The target is a post-transcriptional regulator from Bacillaceae.

Target sequence: MGHLTLADYLEQLWVKGFKLSDEQVRFIYFGKQYTGANDDLARVAIKTTLRLQYQFDGSFYISLLELLKEHNIGTRQDAIALFKKKGLQ

Starting nanobody (VHH), numbered sequentially along the chain: QVQLVESGGGLVQAGASLRLSCAASGSISDVFIVSMGWYRQAPGKQRELVAAIYYYIGGTNYADSVKGRFTISRDRAKNMVYLQMNSLKPEDTAVYYCNFSYILNGRSRGSWGQGTQVTVSS

Folding the sequences together gives this model.
């Protein structure tokens, strides 16, 4: 499993046509720092937010990261499993 | 399914306080709760938002008419949401409804309680 940084992921989204604003990008990093999430968890939370909300929703994004923190989730694989269990897949 | 039961309503004089409670039950562990709120509906009027709170982050939003008098809070461990109503006015008379917004099976859903009556006499 590659070690894709959050910055690399956001650039990939931009190239694919997901043009996040500067404010949304700043909020993504704020939410990551605020919850203590690593890049993998932030990426999973962003991907899930975009899939379920069809746009970036900052409150939804942070809520996903708080759920992961509450369950002591540290890896992408565990985050995906928990989200599936919660009906977020 | 998430089921909601409101309590704490009653008849009080203007200036009094009441605390409403909303208990959530059912398949709570199978859903991702996004937000909770209190709405009210007076006779002949449409239901209006009173206060909302995000489940995880705790951010709140209040109707202008209740700012400074009402406080929403939640207890995630007990799946409770509360509305502390201070300095009550006759205009606050309404049926108060609890609402939870959540994701279930990838879809946005909402549950409503049956409501609790608050009557404020002058």
């Amino acid at each position: 499993m590659g070690h894709l940084t959050l910055a690399d992921y956001l650039e990939q989204l931009w190239v694919k046509g997901f043009k996040l604003s500067d404010e949304q990008v700043r909020f993504i990093y704020f939410g990551k720092q605020y919850t203590g999430a690593n890049d993998d968890l932030a990426r999973v939370a962003i991907k899930t937010t975009l899939r379920l909300q069809y746009q970036f929703d900052g409150s939804f994004y942070i809520s996903l990261l708080e759920l992961l923190k509450e369950h002591n989730i540290g890896t992408r694989q565990d985050a995906i499993a928990l989200f599936k269990k919660k009906g977020l897949q | 399914q998430v089921q909601l039961v409101e309590s704490g309503g009653g008849l009080v004089q203007a200036g009094a306080s009441l605390r409403l409670s909303c208990a959530a039950s059912g398949s709570i562990s199978d859903v991702f709760i996004v937000s909770m709120g209190w709405y009210r509906q007076a006779p002949g009027k449409q239901r209006e938002l009173v206060a909302a709170i995000y489940y995880y982050i705790g951010g709140t939003n209040y109707a202008d008419s209740v700012k400074g008098r009402f406080t929403i809070s939640r207890d995630r461990a007990k799946n409770m949401v509360y509305l502390q109503m201070n300095s009550l006015k006759p205009e606050d008379t309404a049926v108060y409804y609890c609402n939870f917004s959540y994701i279930l099976n990838g879809r946005s859903r909402g549950s409503w309680g049956q409501g609790t009556q608050v009557t404020v006499s002058s």

All structures and binding outcomes here are predictions from computer-built models, not measurements.

## Mutant 1: S29A and I103S

Against the starting nanobody, our first working design, S29A plus I103S is at a large disadvantage in predicted binding. Originally, Ser29 in CDR1 makes a backbone hydrogen bond to target Lys86, and Ile103 in CDR3 rests against target Phe60 and Leu88. The mutant cannot be placed reliably on the target. A small, polar serine probably suits that greasy patch poorly, though either substitution could contribute.

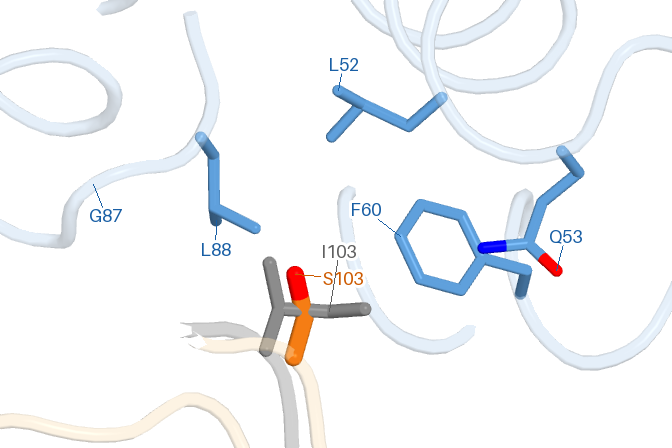
I103S near target Phe60 and Leu88, with the old side chain in gray, the new one in orange and target residues in blue. Each close-up shows one of several predicted models, with close polar atoms joined by dashes; the text counts only contacts that most of the models share.

## Mutant 2: S29D and D30S

With S29D and D30S in place, the binder is predicted to outbind the working design. The swap moves a negative charge one step along CDR1, beside target Lys85 and Lys86. Binder position 29 loses its hydrogen bond and both swapped residues only graze the target, but binder Phe32 gains a backbone-to-backbone bond with target Lys86. The loop may simply sit better this way. Both substitutions are carried forward.

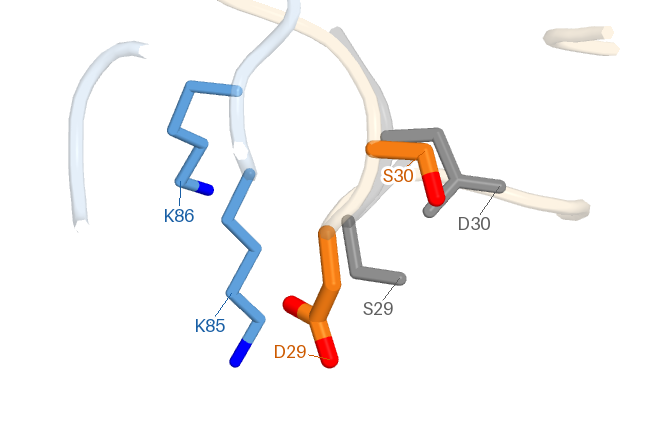
S29D and D30S beside target Lys85 and Lys86.

## Mutant 3: F32L and V34R

Next come F32L and V34R: predicted binding worsens sharply. In CDR1, Phe32 nestles among target Phe60, Ser63, Leu64, Leu67 and Leu88, while the binder's Val34 leans on that same Phe60. No dependable bound arrangement emerges for the mutant. Shrinking the aromatic side chain while bringing a charge to a largely hydrophobic surface plausibly spoils the center of the interface.

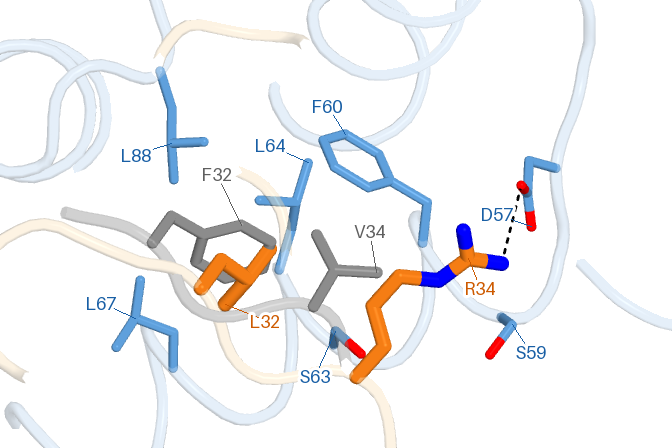
F32L and V34R with target Phe60, Ser63, Leu64, Leu67 and Leu88.

## Mutant 4: I28L and V34D

In the I28L and V34D mutant, the binder's modelled hold is much weaker. CDR1 position 28 brushes target Lys86 with either side chain. Binder Asp34, however, loses valine's contact with target Phe60, and binder Ile57 slips off target Ser59. V34D is the likelier cause, since a carboxylate is costly to shield from water beside a nonpolar ring.

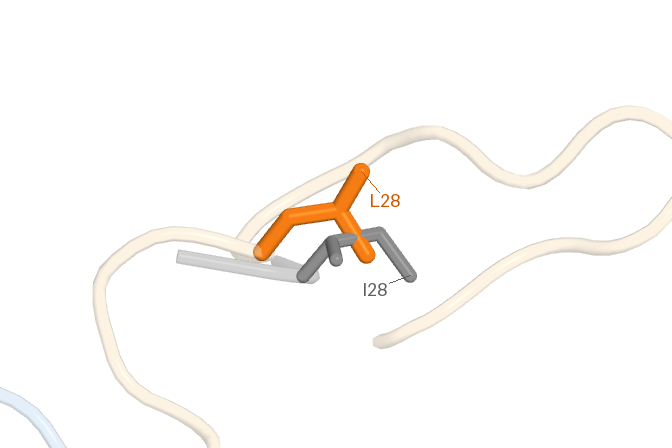
I28L, with no target residue close enough to be drawn.

## Mutant 5: D29W and Y56L

D29W plus Y56L versus the working design: the predicted advantage goes to the working design, by a wide margin. Binder Asp29 only skims the target, but Tyr56 in CDR2 lies along a target helix at Ser63, Glu66 and Leu67. Leucine may be unable to cover that stretch as a broad ring does, although the mutant's own contacts are too uncertain to read.

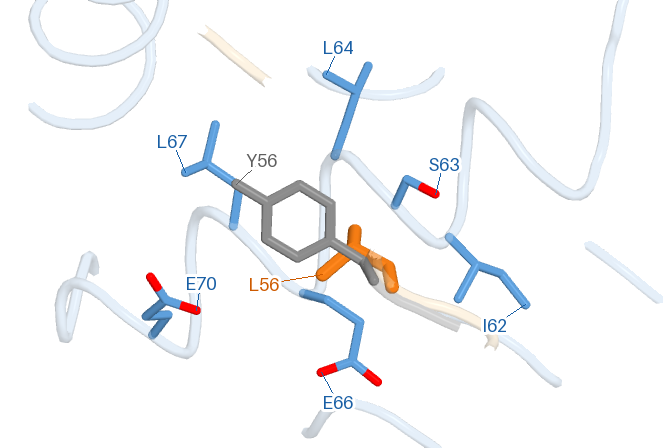
Y56L, laid onto the working design's pose, near target Ser63, Glu66 and Leu67.

## Mutant 6: I57L and G106T

With I57L and G106T, the binder is expected to fall far short of the working design. Ile57 in CDR2 normally meets target Ser59 and Ile62, while Gly106 in CDR3 bonds backbone to backbone with target Gly87. The mutant finds no convincing placement. Leucine branches differently from isoleucine, and threonine restricts a backbone that glycine leaves flexible, so either could disturb the fit.

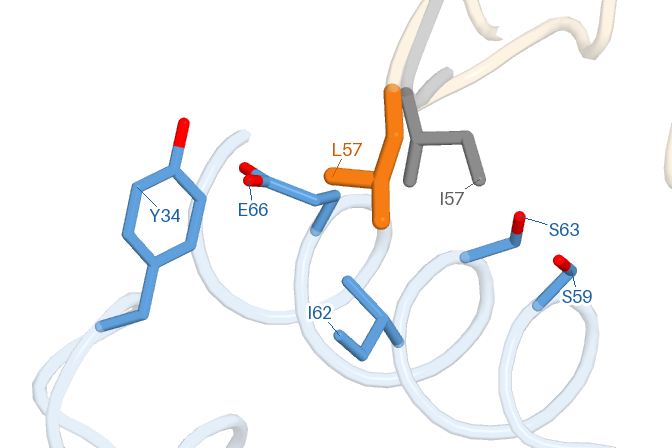
I57L, overlaid on the working design's pose, near target Ser59 and Ile62.

## Mutant 7: Y56S and I57L

For Y56S together with I57L, computed binding drops steeply. These CDR2 neighbors ordinarily cover the target helix from Ser59 to Leu67, and with both replaced the binder's position is uncertain. Losing the tyrosine ring is an appealing explanation, but I57L also features in the previous loss and cannot be cleared.

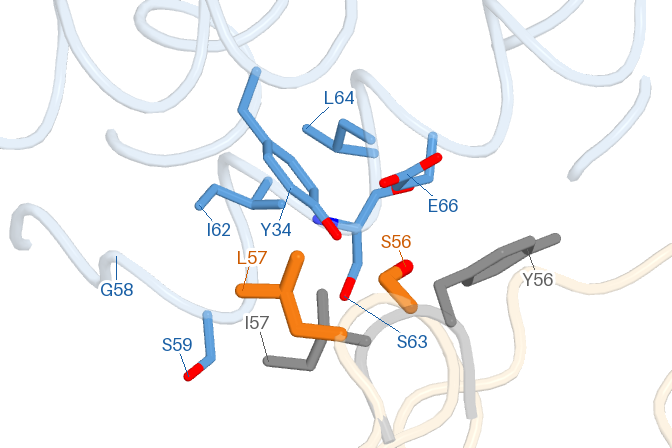
Y56S and I57L, laid onto the working design's pose, beside target Ser59, Ile62, Ser63 and Glu66.

## Mutant 8: V31I and N105G

In the V31I and N105G mutant, the predicted hold on the target is about the same. In CDR1, Ile31 makes a backbone hydrogen bond to target Lys86, which valine only brushed. In CDR3, Gly105 keeps asparagine's backbone bond to target Gly87. Main-chain contacts may explain why these side chains can change. With no clear gain, the working design stays as it is.

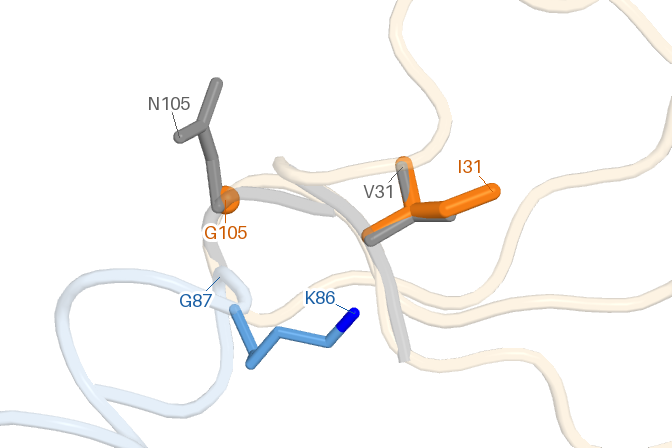
V31I and N105G next to target Lys86 and Gly87.

## Mutant 9: D29W and S30Q

Set D29W and S30Q against the working design, and predicted binding favors the working design. Binder Trp29 gains a backbone hydrogen bond to target Lys86, while Gln30 keeps serine's glancing contact with target Lys85, Lys86 and Gly87. These contacts do not explain the loss, though removing a negative charge near lysines might.

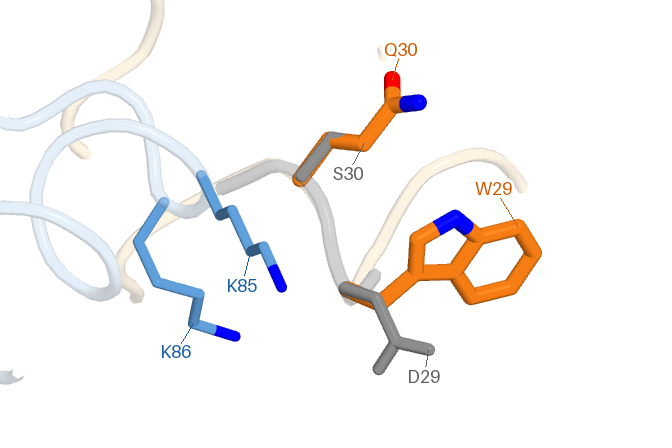
D29W and S30Q beside target Lys85 and Lys86.

## Mutant 10: Y56K and I57N

With Y56K and I57N in place, the modelled binder badly underperforms the working design. The CDR2 ring and branched hydrocarbon that lay against the target helix give way to charged and polar groups, and no trustworthy complex results. Lysine could in principle pair with target Glu66, but this surface seems to need close packing more.

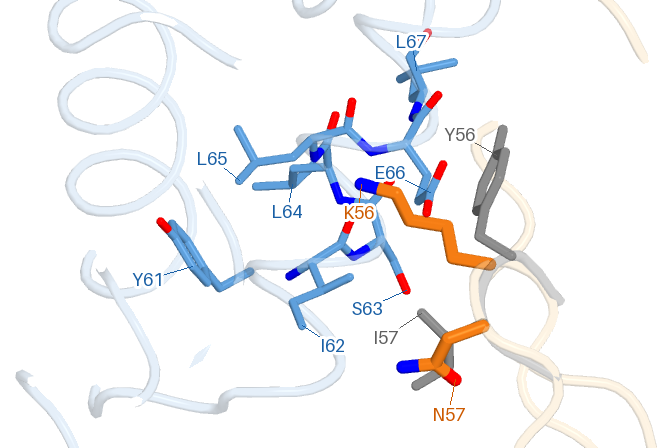
Y56K and I57N, overlaid on the working design's pose, near target Ile62, Ser63, Glu66 and Leu67.

## Mutant 11: V31D and I103G

Turning to V31D and I103G, predicted binding worsens greatly. Binder Val31 has only a light contact with target Lys86, whereas glycine at 103 removes the whole side chain that met target Phe60 and Leu88. The mutant has no well-defined placement. A gap over the hydrophobic patch is a likely reason, though V31D may add to it.

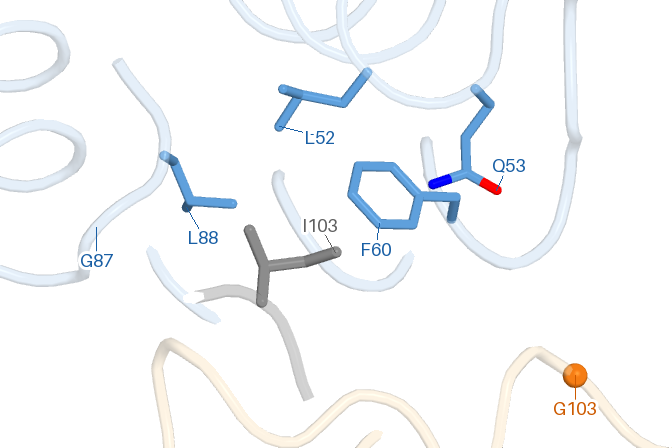
I103G, laid onto the working design's pose, near target Phe60 and Leu88.

## Mutant 12: D29P and Y54H

In the D29P and Y54H mutant, the computed grip is far weaker. Previously, binder Asp29 skimmed target Lys85 and Lys86, and Tyr54 in CDR2 rested on target Ser59. Neither replacement keeps a steady contact. The binder shifts, losing the backbone bonds from its Phe32 and Asn105 and the contact between its Val34 and target Phe60. Proline may distort CDR1, or the smaller histidine may leave CDR2 unsupported.

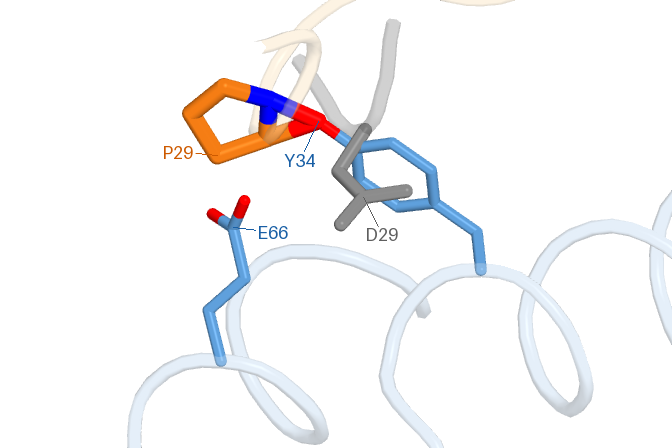
D29P, with the old binder laid onto the new pose, near target Tyr34 and Glu66.

## Mutant 13: Y54R and I103V

Y54R plus I103V versus the working design: the working design wins on predicted binding. Binder Arg54 hydrogen-bonds to target Ser59 where tyrosine lay against it, and binder Val103 still reaches target Phe60 and Leu88. The new bond apparently fails to make up for a lost ring, a shorter hydrophobic side chain, or both.

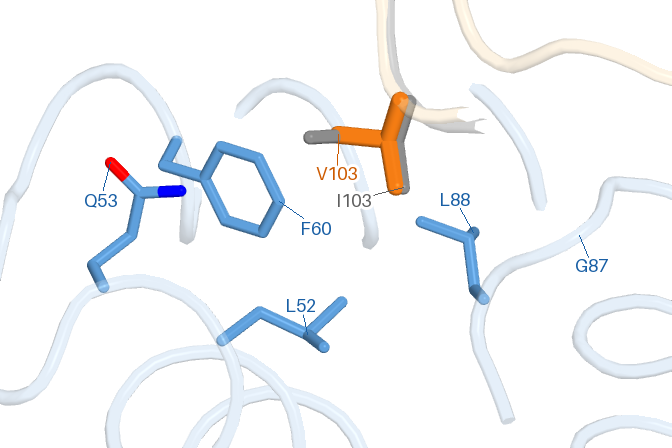
I103V beside target Phe60 and Leu88.

## Mutant 14: Y56K and I103V

Carrying Y56K and I103V, the binder is predicted to trail the working design by a long way. Its placement becomes unreliable, leaving the new contacts unknown. Since binder Val103 could still reach target Phe60 and Leu88 in the previous mutant, suspicion falls mainly on taking the binder's Tyr56 away from target Ser63, Glu66 and Leu67.

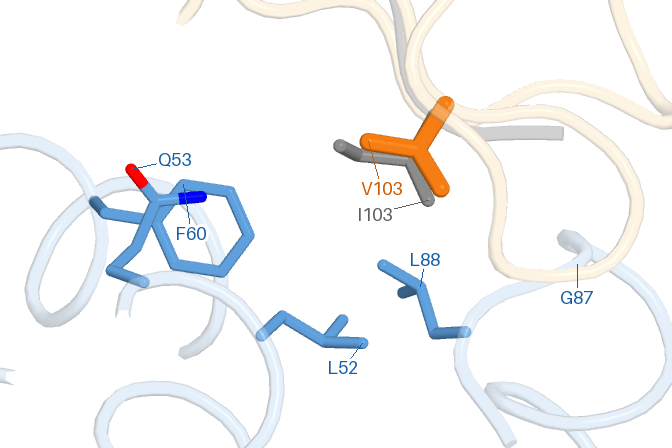
I103V, overlaid on the working design's pose, near target Phe60 and Leu88.

## Mutant 15: S30D and I103T

The pairing of S30D with I103T makes modelled binding much worse. Restoring aspartate at binder position 30 leaves its faint contacts unchanged. Binder Thr103 keeps target Leu88 but loses target Phe60. Threonine resembles valine with a hydroxyl in place of a methyl, so the lost contact suggests that nonpolar character matters here as well as shape.

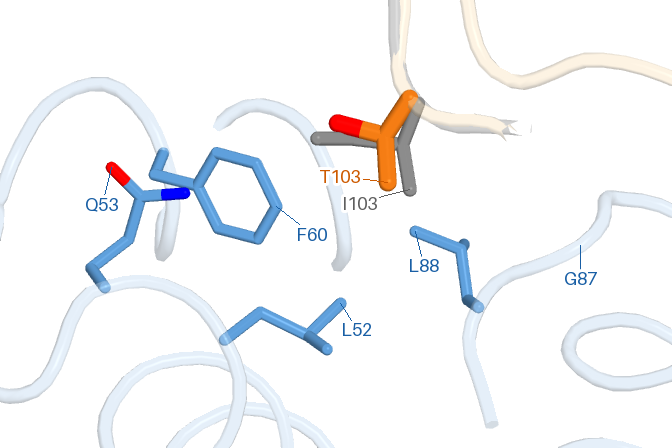
I103T with target Phe60, Gly87 and Leu88.

## Mutant 16: Y54D and I103T

In the Y54D and I103T mutant, the expected hold is far weaker. The binder gives up the ring against target Ser59 and the isoleucine against target Phe60 and Leu88, and how it would then sit is unclear. Both replacements are smaller and more polar, which probably erodes packing in CDR2 and CDR3 at once.

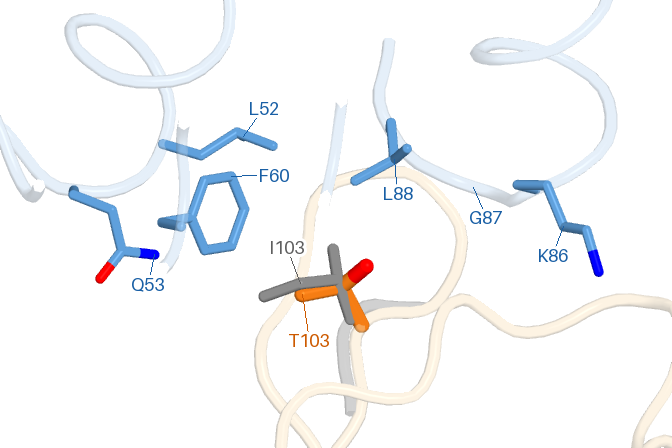
I103T, laid onto the working design's pose, near target Phe60 and Leu88.

## Mutant 17: L104S and S108H

L104S plus S108H versus the working design: the predicted binding advantage goes to the mutant. In CDR3, position 104 grazes target Gly87 before and after. Binder Ser108 had no steady partner, but His108 hydrogen-bonds to target Gln53 and the backbone of target Leu52. Histidine's longer reach and polar ring nitrogens probably explain the gain, though it is not tested alone. Both substitutions join the working design.

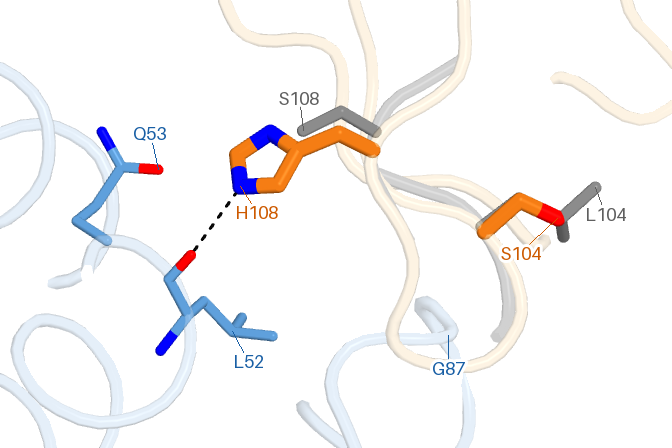
L104S and S108H near target Leu52, Gln53 and Gly87.

## Mutant 18: D29E and I103T

With D29E and I103T in place, the binder is predicted to fall well below the new working design. In that design, binder Asp29 makes a backbone hydrogen bond to target Lys86, and glutamate preserves both bond and charge. Binder Thr103 again loses target Phe60, and the bonds from binder His108 disappear too. This large setback suggests that Ile103 also helps position the rest of CDR3.

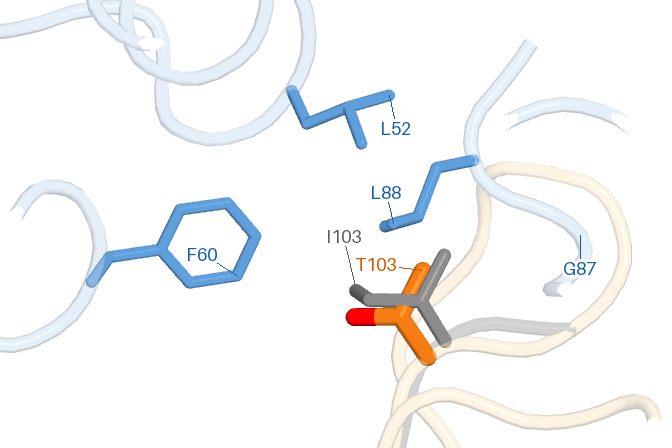
I103T among target Leu52, Phe60, Gly87 and Leu88.

## Mutant 19: V31I and H108R

As for V31I with H108R, predicted binding worsens. Binder position 31 now bonds through its backbone to target Lys86 with either side chain. Binder Arg108 still hydrogen-bonds to target Gln53 but misses the backbone of target Leu52. Because V31I was part of a tie in mutant 8, the likelier cause is that flexible arginine fits less well than compact histidine. Neither substitution is kept.

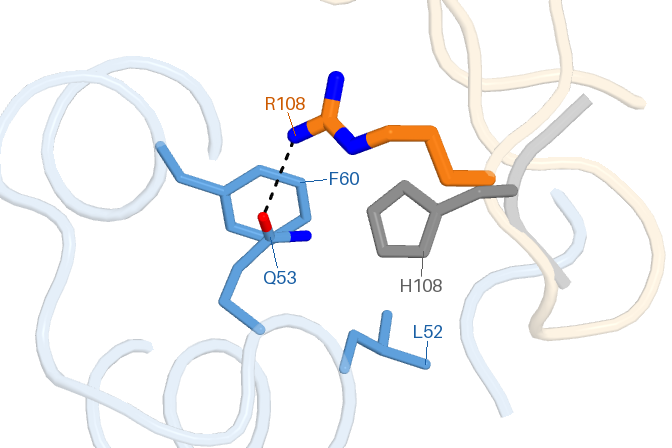
H108R near target Leu52, Gln53 and Phe60.

## What this target wants

The best design is mutant 17, which carries S29D, D30S, L104S and S108H. It is predicted to bind far better than the starting nanobody, and its interface is modelled with confidence.

Final sequence: QVQLVESGGGLVQAGASLRLSCAASGSIDSVFIVSMGWYRQAPGKQRELVAAIYYYIGGTNYADSVKGRFTISRDRAKNMVYLQMNSLKPEDTAVYYCNFSYISNGRHRGSWGQGTQVTVSS

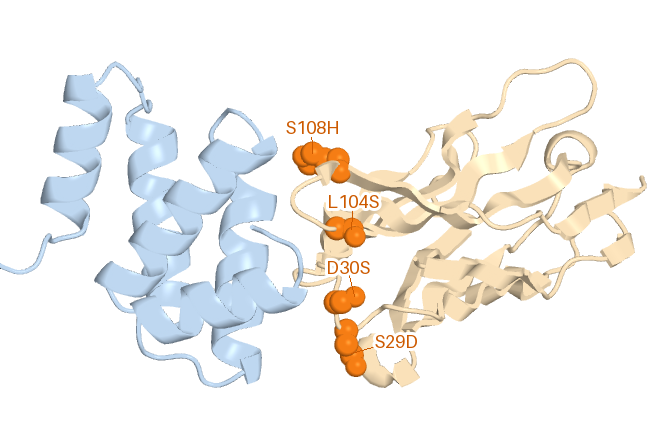
The whole final complex, with the target in pale blue, the binder in pale orange and side chains that differ from the start as orange spheres.

The predictions favor a hydrophobic center over target Phe60 and Leu88, built from the binder's aromatic Phe32, small nonpolar Val34 and branched Ile103. Alongside it, they favor rings at binder Tyr54 and Tyr56, plus Ile57, against the target helix from Ser59 to Leu67. Framework Arg76 adds a salt bridge to target Glu70, though no mutant tests it.

Around that center, the favored contacts are polar. Binder Asp29, Val31 and Phe32 use their backbones to bond with target Lys86. Binder Asn105 and Gly106 do the same with target Gly87, and the latter also reaches target Gln89. The models prefer aspartate followed by serine at binder positions 29 and 30, and histidine at 108 to engage target Leu52 and Gln53.

Substitutions come in pairs throughout, so preferences at single positions remain inferences. Still, the predictions argue against shrinking the packing residues or making them polar or charged, and they suggest caution with loop-constraining changes such as D29P and G106T. The predicted gains come from leaving the center intact and refining the hydrogen bonds at its edges.